Researcher: The site on this bacterial DUF4258 domain-containing protein combines a strand, whose backbone needs hydrogen-bond partners, with greasy side chains lying close to charged ones. How can a minibinder satisfy all that?

The target sequence is MTFPVLVQSQLDGLVRLTRERWKHIEEKIQKGERRPDITMITQTLKDPEEIRASNHDPEVHLYYRAYGSRWSVVVIKHDPHGSFVLTAYMADRVKQGGLLWRKS

The starting binder is NEEELNGTFWMYDKADYDKEAVKKLMAAGRKPLEKEIKRLRKEFKAASGDKKLQAKIAKELIVALHAYDLMAEEEAAQQ

Predicted complex (target, then binder):
């Protein structure tokens, strides 16, 4: 896979996934954690069910997309030079943050 | 595949991009590169509705972002 990957997000413009951030996610997958792959990350950014603000950092947004009984969660951070994927994980429910956007 | 994602997904592909372009962007330094990235992001937003122009700009932006990310990696390794 060649990096960066650049995705036009639903709410936050162009978001990049760097090799460094993907390596962090991939290492967790290799240790047996279930995490979104690059396809799921891009789909979640493009077509989320909900987007929420982090309770801890106003520059962080969480994109949620349903996959069966679970949620793909893509965490992005805003930076003056462009937004980027901080991490991604699977969750049993939508938990964090104030709602910024919801799919009609 | 990328076409099925219909112009909202791009990736750096070494086969499609000149490594010399990446080296030149890095050699120009961090500040000129940040300025170029900001310019390209503005142009991409302004090209809304023009998919061919947006794709052209995104491909240029990917090369600049690749150079920028490599510089950040080098700086982290030195600290």
């Amino acid at each position: 896979m060649t990096f960066p990957v650049l995705v036009q997000s639903q709410l936050d413009g162009l978001v990049r996934l760097t090799r460094e951030r993907w390596k962090h996610i991939e290492e967790k997958i290799q240790k047996g954690e279930r995490r979104p792959d690059i396809t799921m990350i891009t789909q979640t950014l493009k077509d989320p069910e909900e987007i929420r603000a982090s309770n801890h950092d106003p520059e962080v947004h969480l994109y949620y997309r349903a996959y069966g009984s679970r949620w793909s969660v893509v965490v992005i951070k805003h930076d003056p030079h462009g937004s980027f994927v901080l991490t991604a994980y699977m969750a049993d429910r939508v938990k964090q943050g104030g709602l910024l956007w919801r799919k009609s | 595949n990328e076409e099925e994602l219909n112009g909202t997904f791009w990736m750096y592909d070494k086969a499609d991009y000149d490594k010399e372009a990446v080296k030149k962007l890095m050699a120009a330094g961090r500040k000129p590169l940040e300025k170029e990235i900001k310019r390209l992001r503005k142009e991409f937003k302004a090209a809304s509705g023009d998919k061919k122009l947006q794709a052209k700009i995104a491909k240029e932006l990917i090369v600049a972002l690749h150079a920028y990310d490599l510089m950040a990696e080098e700086e982290a390794a030195q600290q």

Modeller: At the start, a binder strand pairs with the target's strand, while two helices cover the neighbouring surface. All structures and outcomes here are computed predictions, with no binding measured. Each step mutates the running best binder and is compared with it.

Researcher: What does L5D/L65Y do?

Modeller: It is predicted to be helpful and becomes the running best. On the binder's third helix, Y65 keeps leucine's contacts with the target's L6 and R16 and adds a hydrogen bond to the backbone of target H81. That bond probably explains the gain, since loop position 5 makes no lasting contact either way.

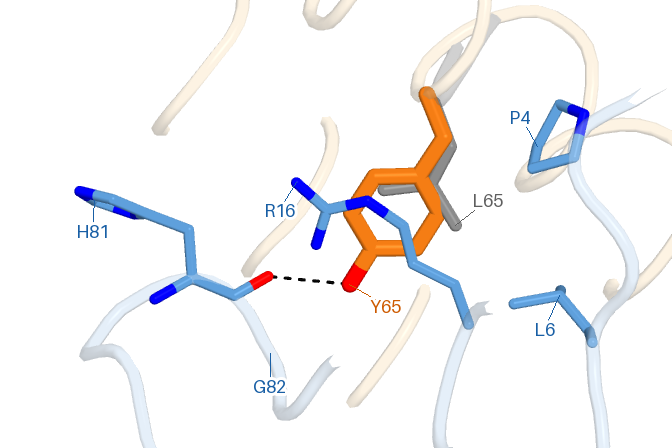
L65Y is shown near the target's L6, R16 and H81, with the old side chain gray, the new one orange and target residues blue. These views use one predicted model apiece and draw its polar contacts as dashes; the discussion ignores those that don't recur across predictions.

Researcher: And M11E/E34D/Y68L?

Modeller: These are predicted to be harmful, so they are dropped. Strand residue 11 trades nonpolar contact with the target's M1 and V5 for a hydrogen bond to its T2 backbone. D34 and L68 still touch target H81, with D34 adding a hydrogen bond, but binder D69 loses its salt bridge to target R16. The new bonds apparently cannot repay those losses.

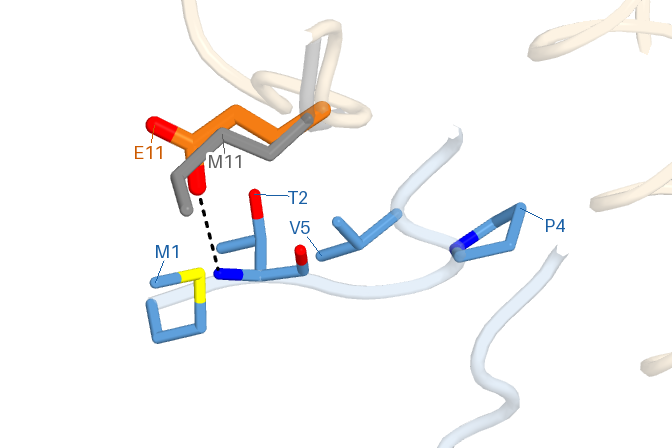
M11E is shown with the target's M1, T2 and V5.

Researcher: What about E34M/R41P/F44Y, all on the second helix?

Modeller: The combination is predicted to be strongly deleterious, leaving no reliable binding arrangement. In the running best, E34 touches the target's H81, R41 hydrogen-bonds to its L14 backbone, and F44 rests against its Q8 and L14. Helix-breaking proline is a plausible culprit, though it isn't isolated.

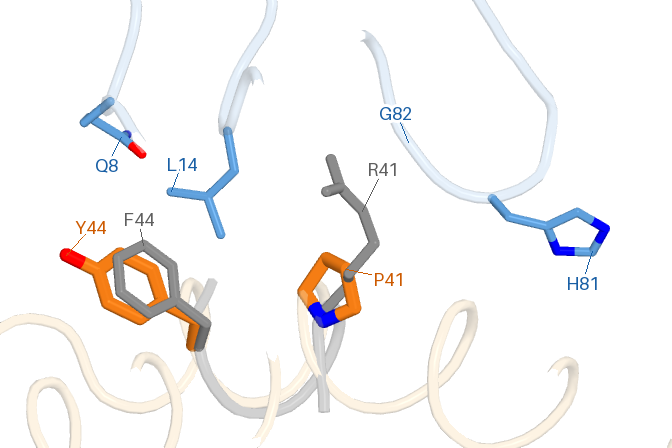
F44Y and R41P are laid onto the earlier pose, near the target's Q8, L14 and H81.

Researcher: How does F9S/Y65F/Y68N fare?

Modeller: It is expected to reduce affinity sharply, and the binder's placement becomes uncertain. Serine removes the ring that lies against the target's V5 and T42. Phenylalanine lacks the hydroxyl that reaches the backbone of target H81, and asparagine removes another ring beside that histidine. Any of these could contribute.

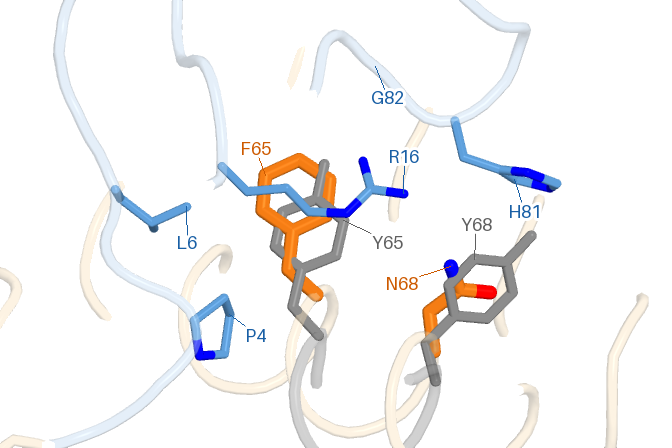
Y65F and Y68N appear with the target's L6, R16 and H81.

Researcher: And D5E/Y65A?

Modeller: The pair is predicted to be very harmful, with no dependable docking. Position 5 lies away from the target, so suspicion falls on alanine, probably too small to cover the target's L6 and R16 as leucine and tyrosine do.

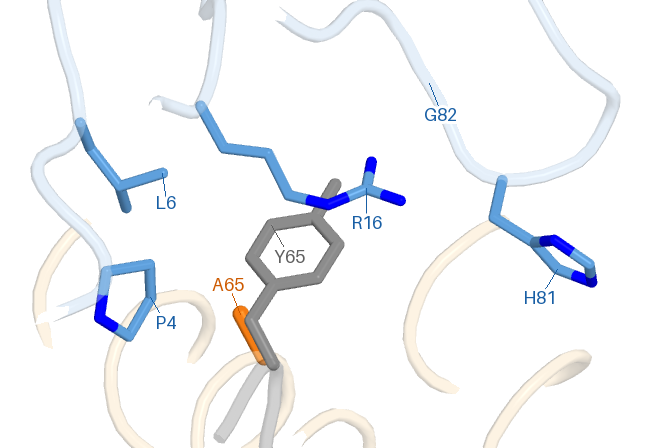
Y65A is shown among the target's L6, R16 and H81.

Researcher: What happens with R41E/F44V?

Modeller: Again the mutations are predicted to be severely harmful, and no convincing complex forms. Glutamate cannot donate arginine's hydrogen bond to the target's L14 backbone, while valine offers less surface to its Q8 and L14. Their effects can't be separated.

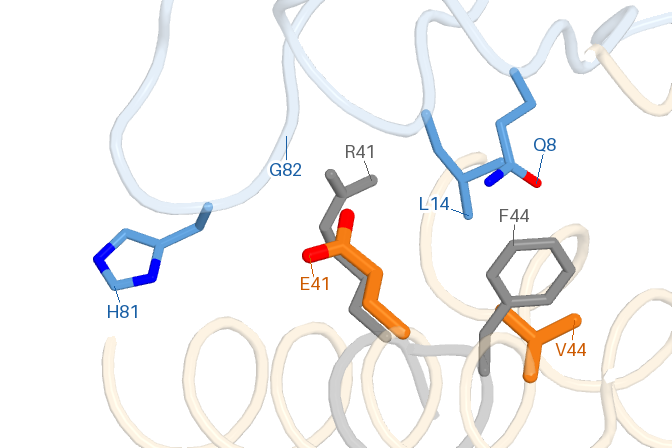
R41E and F44V are shown near the target's Q8, L14 and G82.

Researcher: And M11N/Y65T?

Modeller: This is expected to reduce affinity greatly, and the binding mode is unresolved. Both replacements are short and polar, so they probably strip cover from the target's M1 and V5 at one position and its L6 and R16 at the other.

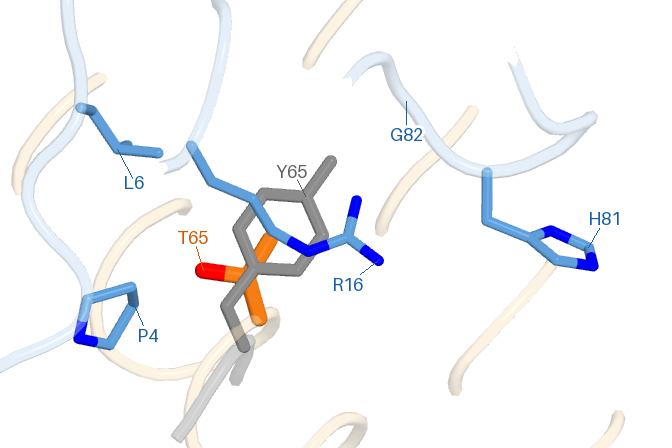
Y65T appears with the target's L6, R16 and H81.

Researcher: What does W10L/E34N do?

Modeller: It is predicted to be neutral, and the running best stays. L10 touches the target's V5 instead of its L6, and the strand pairing slips by a residue: binder F9 takes over the backbone bond to target L6, and binder G7 the one to target Q8. F9 leaves the target's V5 and T42, while N34 gains a hydrogen bond to its H81. Gains and losses seem to cancel.

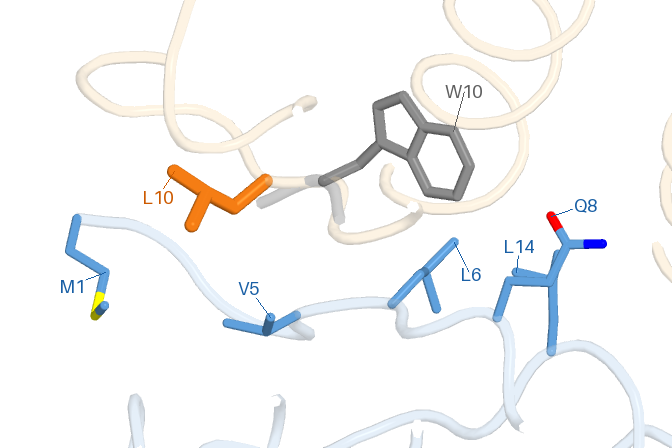
W10L is shown beside the target's V5, L6 and Q8.

Researcher: And F9D/E34D?

Modeller: That is predicted to be strongly deleterious. D9 loses phenylalanine's contacts with the target's V5 and T42, and the binder shifts, with its W10 pairing with target Q8 instead of L6. D34 hydrogen-bonds to target H81, much as N34 does in the neutral step, so putting a charge in place of the ring is the likelier cause.

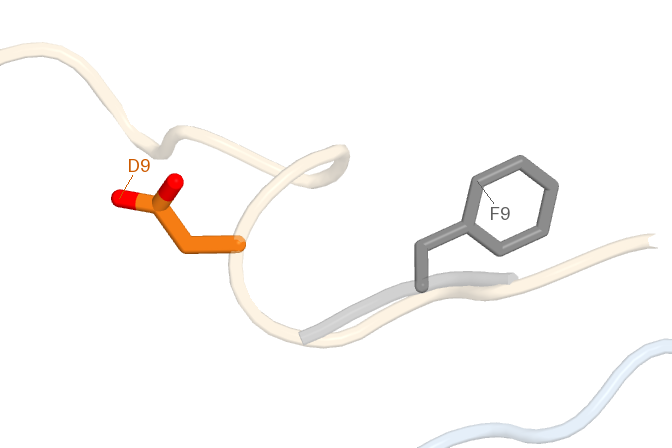
F9D is shown with the old binder laid onto the new pose and no target residue close enough to draw.

Researcher: How about K38V/R41L?

Modeller: These are predicted to be beneficial, and both enter the running best. Position 41 gives up its hydrogen bond to the target's L14 backbone and settles against target H81, as does binder I37. V38 grazes the target's P80 and H81, where lysine made no lasting contact. A less charged, more nonpolar helix face may suit this loop.

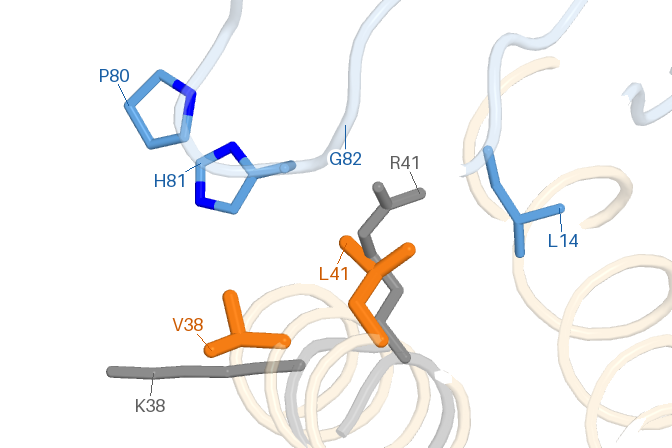
R41L and K38V are shown near the target's L14, P80 and H81.

Researcher: And D5L/R30K/F44W?

Modeller: The set is expected to enhance affinity and is carried forward. W44 keeps the contacts with the target's Q8 and L14 and also reaches its G13, where the absence of a side chain can leave room for a broad ring. Positions 5 and 30 stay clear of the target, making tryptophan the likeliest contributor.

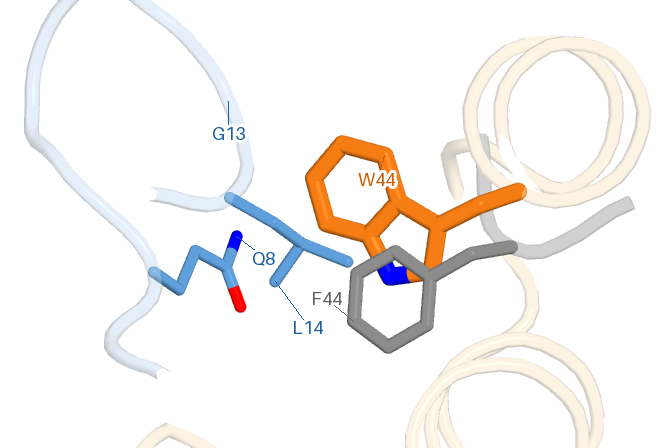
F44W appears with the target's Q8, G13 and L14.

Researcher: What about D13H/Y68Q?

Modeller: It is predicted to be very harmful. Loop residue 13 only brushes the target's T2, before and after. Y68, which by now hydrogen-bonds to target H81, gives way to a glutamine with no lasting contact. Binder F9 also loses target T42, binder H66 its bond to the target's F3 backbone, and binder D69 its salt bridge to target R16.

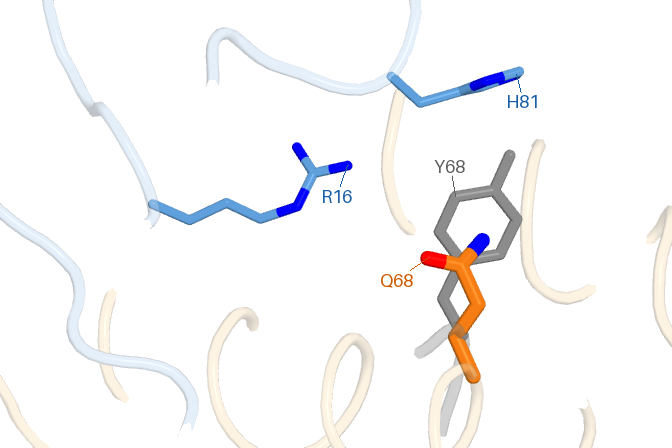
Y68Q is shown with the target's R16 and H81.

Researcher: And D13L/Y68N?

Modeller: This too is expected to reduce affinity substantially. L13 gains contact and a backbone hydrogen bond with the target's T2, but N68 loses hold of its H81, and the D69 salt bridge disappears again. That bridge also goes with leucine or glutamine at 68, suggesting that tyrosine helps seat this helix.

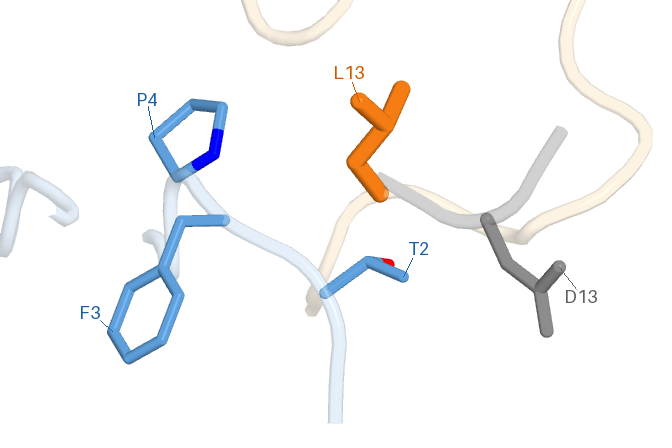
D13L is shown beside the target's T2, F3 and P4.

Researcher: What comes of F9W/E34Q/V38M?

Modeller: These mutations are predicted to be deleterious. Q34 and M38 both touch the target's H81, but W9 merely skims its V5 and L6, losing phenylalanine's fit against V5 and T42. The larger ring may not fit there.

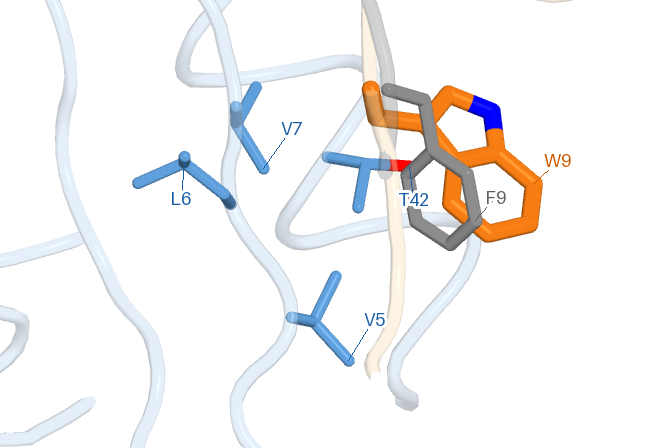
F9W appears with the target's V5, L6 and T42.

Researcher: And L5Q/E34P/Y68D?

Modeller: They are predicted to be highly harmful, with no trustworthy placement. Position 5 has no contact to lose, but proline may distort the second helix, and aspartate removes the tyrosine that bonds to the target's H81.

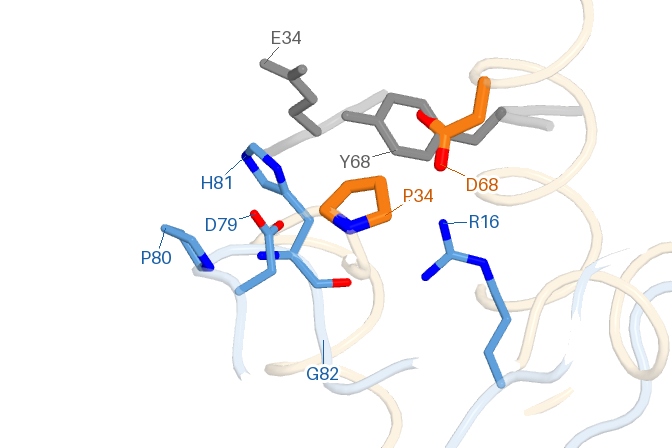
Y68D and E34P are laid onto the earlier pose, near the target's R16, P80 and H81.

Researcher: What about W10F/D13P/W44R?

Modeller: The combination is expected to reduce affinity drastically, and the complex is poorly defined. Both tryptophans lie against the target's L14, so shrinking one and charging the other may expose that patch. Proline could also bend the loop near target T2.

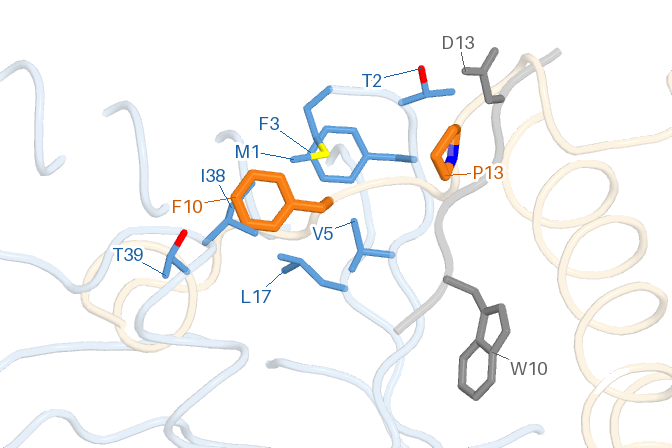
W10F and D13P are laid onto the earlier pose, near the target's T2, F3 and V5.

Researcher: Which design comes out best overall?

Modeller: The one carrying R30K/K38V/R41L/F44W/L65Y, with position 5 back to leucine. It is predicted to bind far better than the start, with a confidently modelled interface.

Its sequence is NEEELNGTFWMYDKADYDKEAVKKLMAAGKKPLEKEIVRLLKEWKAASGDKKLQAKIAKELIVAYHAYDLMAEEEAAQQ

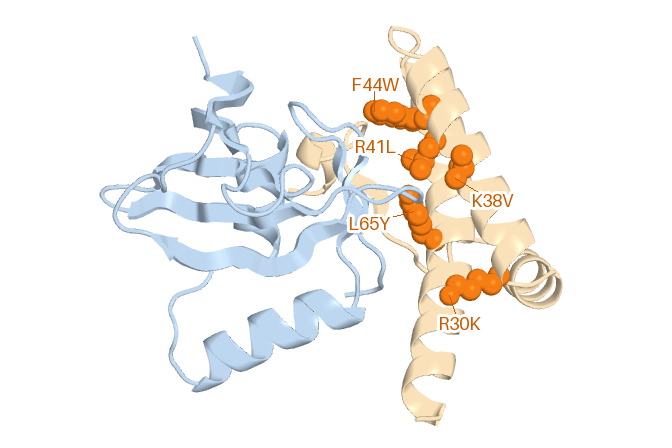
The final complex shows the target in pale blue and the binder in pale orange, with side chains that differ from the start as orange spheres.

Researcher: So what does this target want from a binder?

Modeller: The predictions favor a strand whose T8, W10 and Y12 pair with the backbone of the target's Q8, L6 and P4, with binder F9 and M11 covering target V5. On the second helix, they favor nonpolar I37, V38 and L41 around target H81, and a broad ring at 44 over the target's G13 and L14. On the third, they favor I62 against the target's P4 and L6, tyrosines at 65 and 68 bonding to its H81, and acidic D69 and E73 facing its R16 and R19.

They disfavor small polar residues or tryptophan at 9, short side chains at 65, replacing Y68, and proline in the second helix. Because every step combines mutations, these preferences for individual positions remain inferences.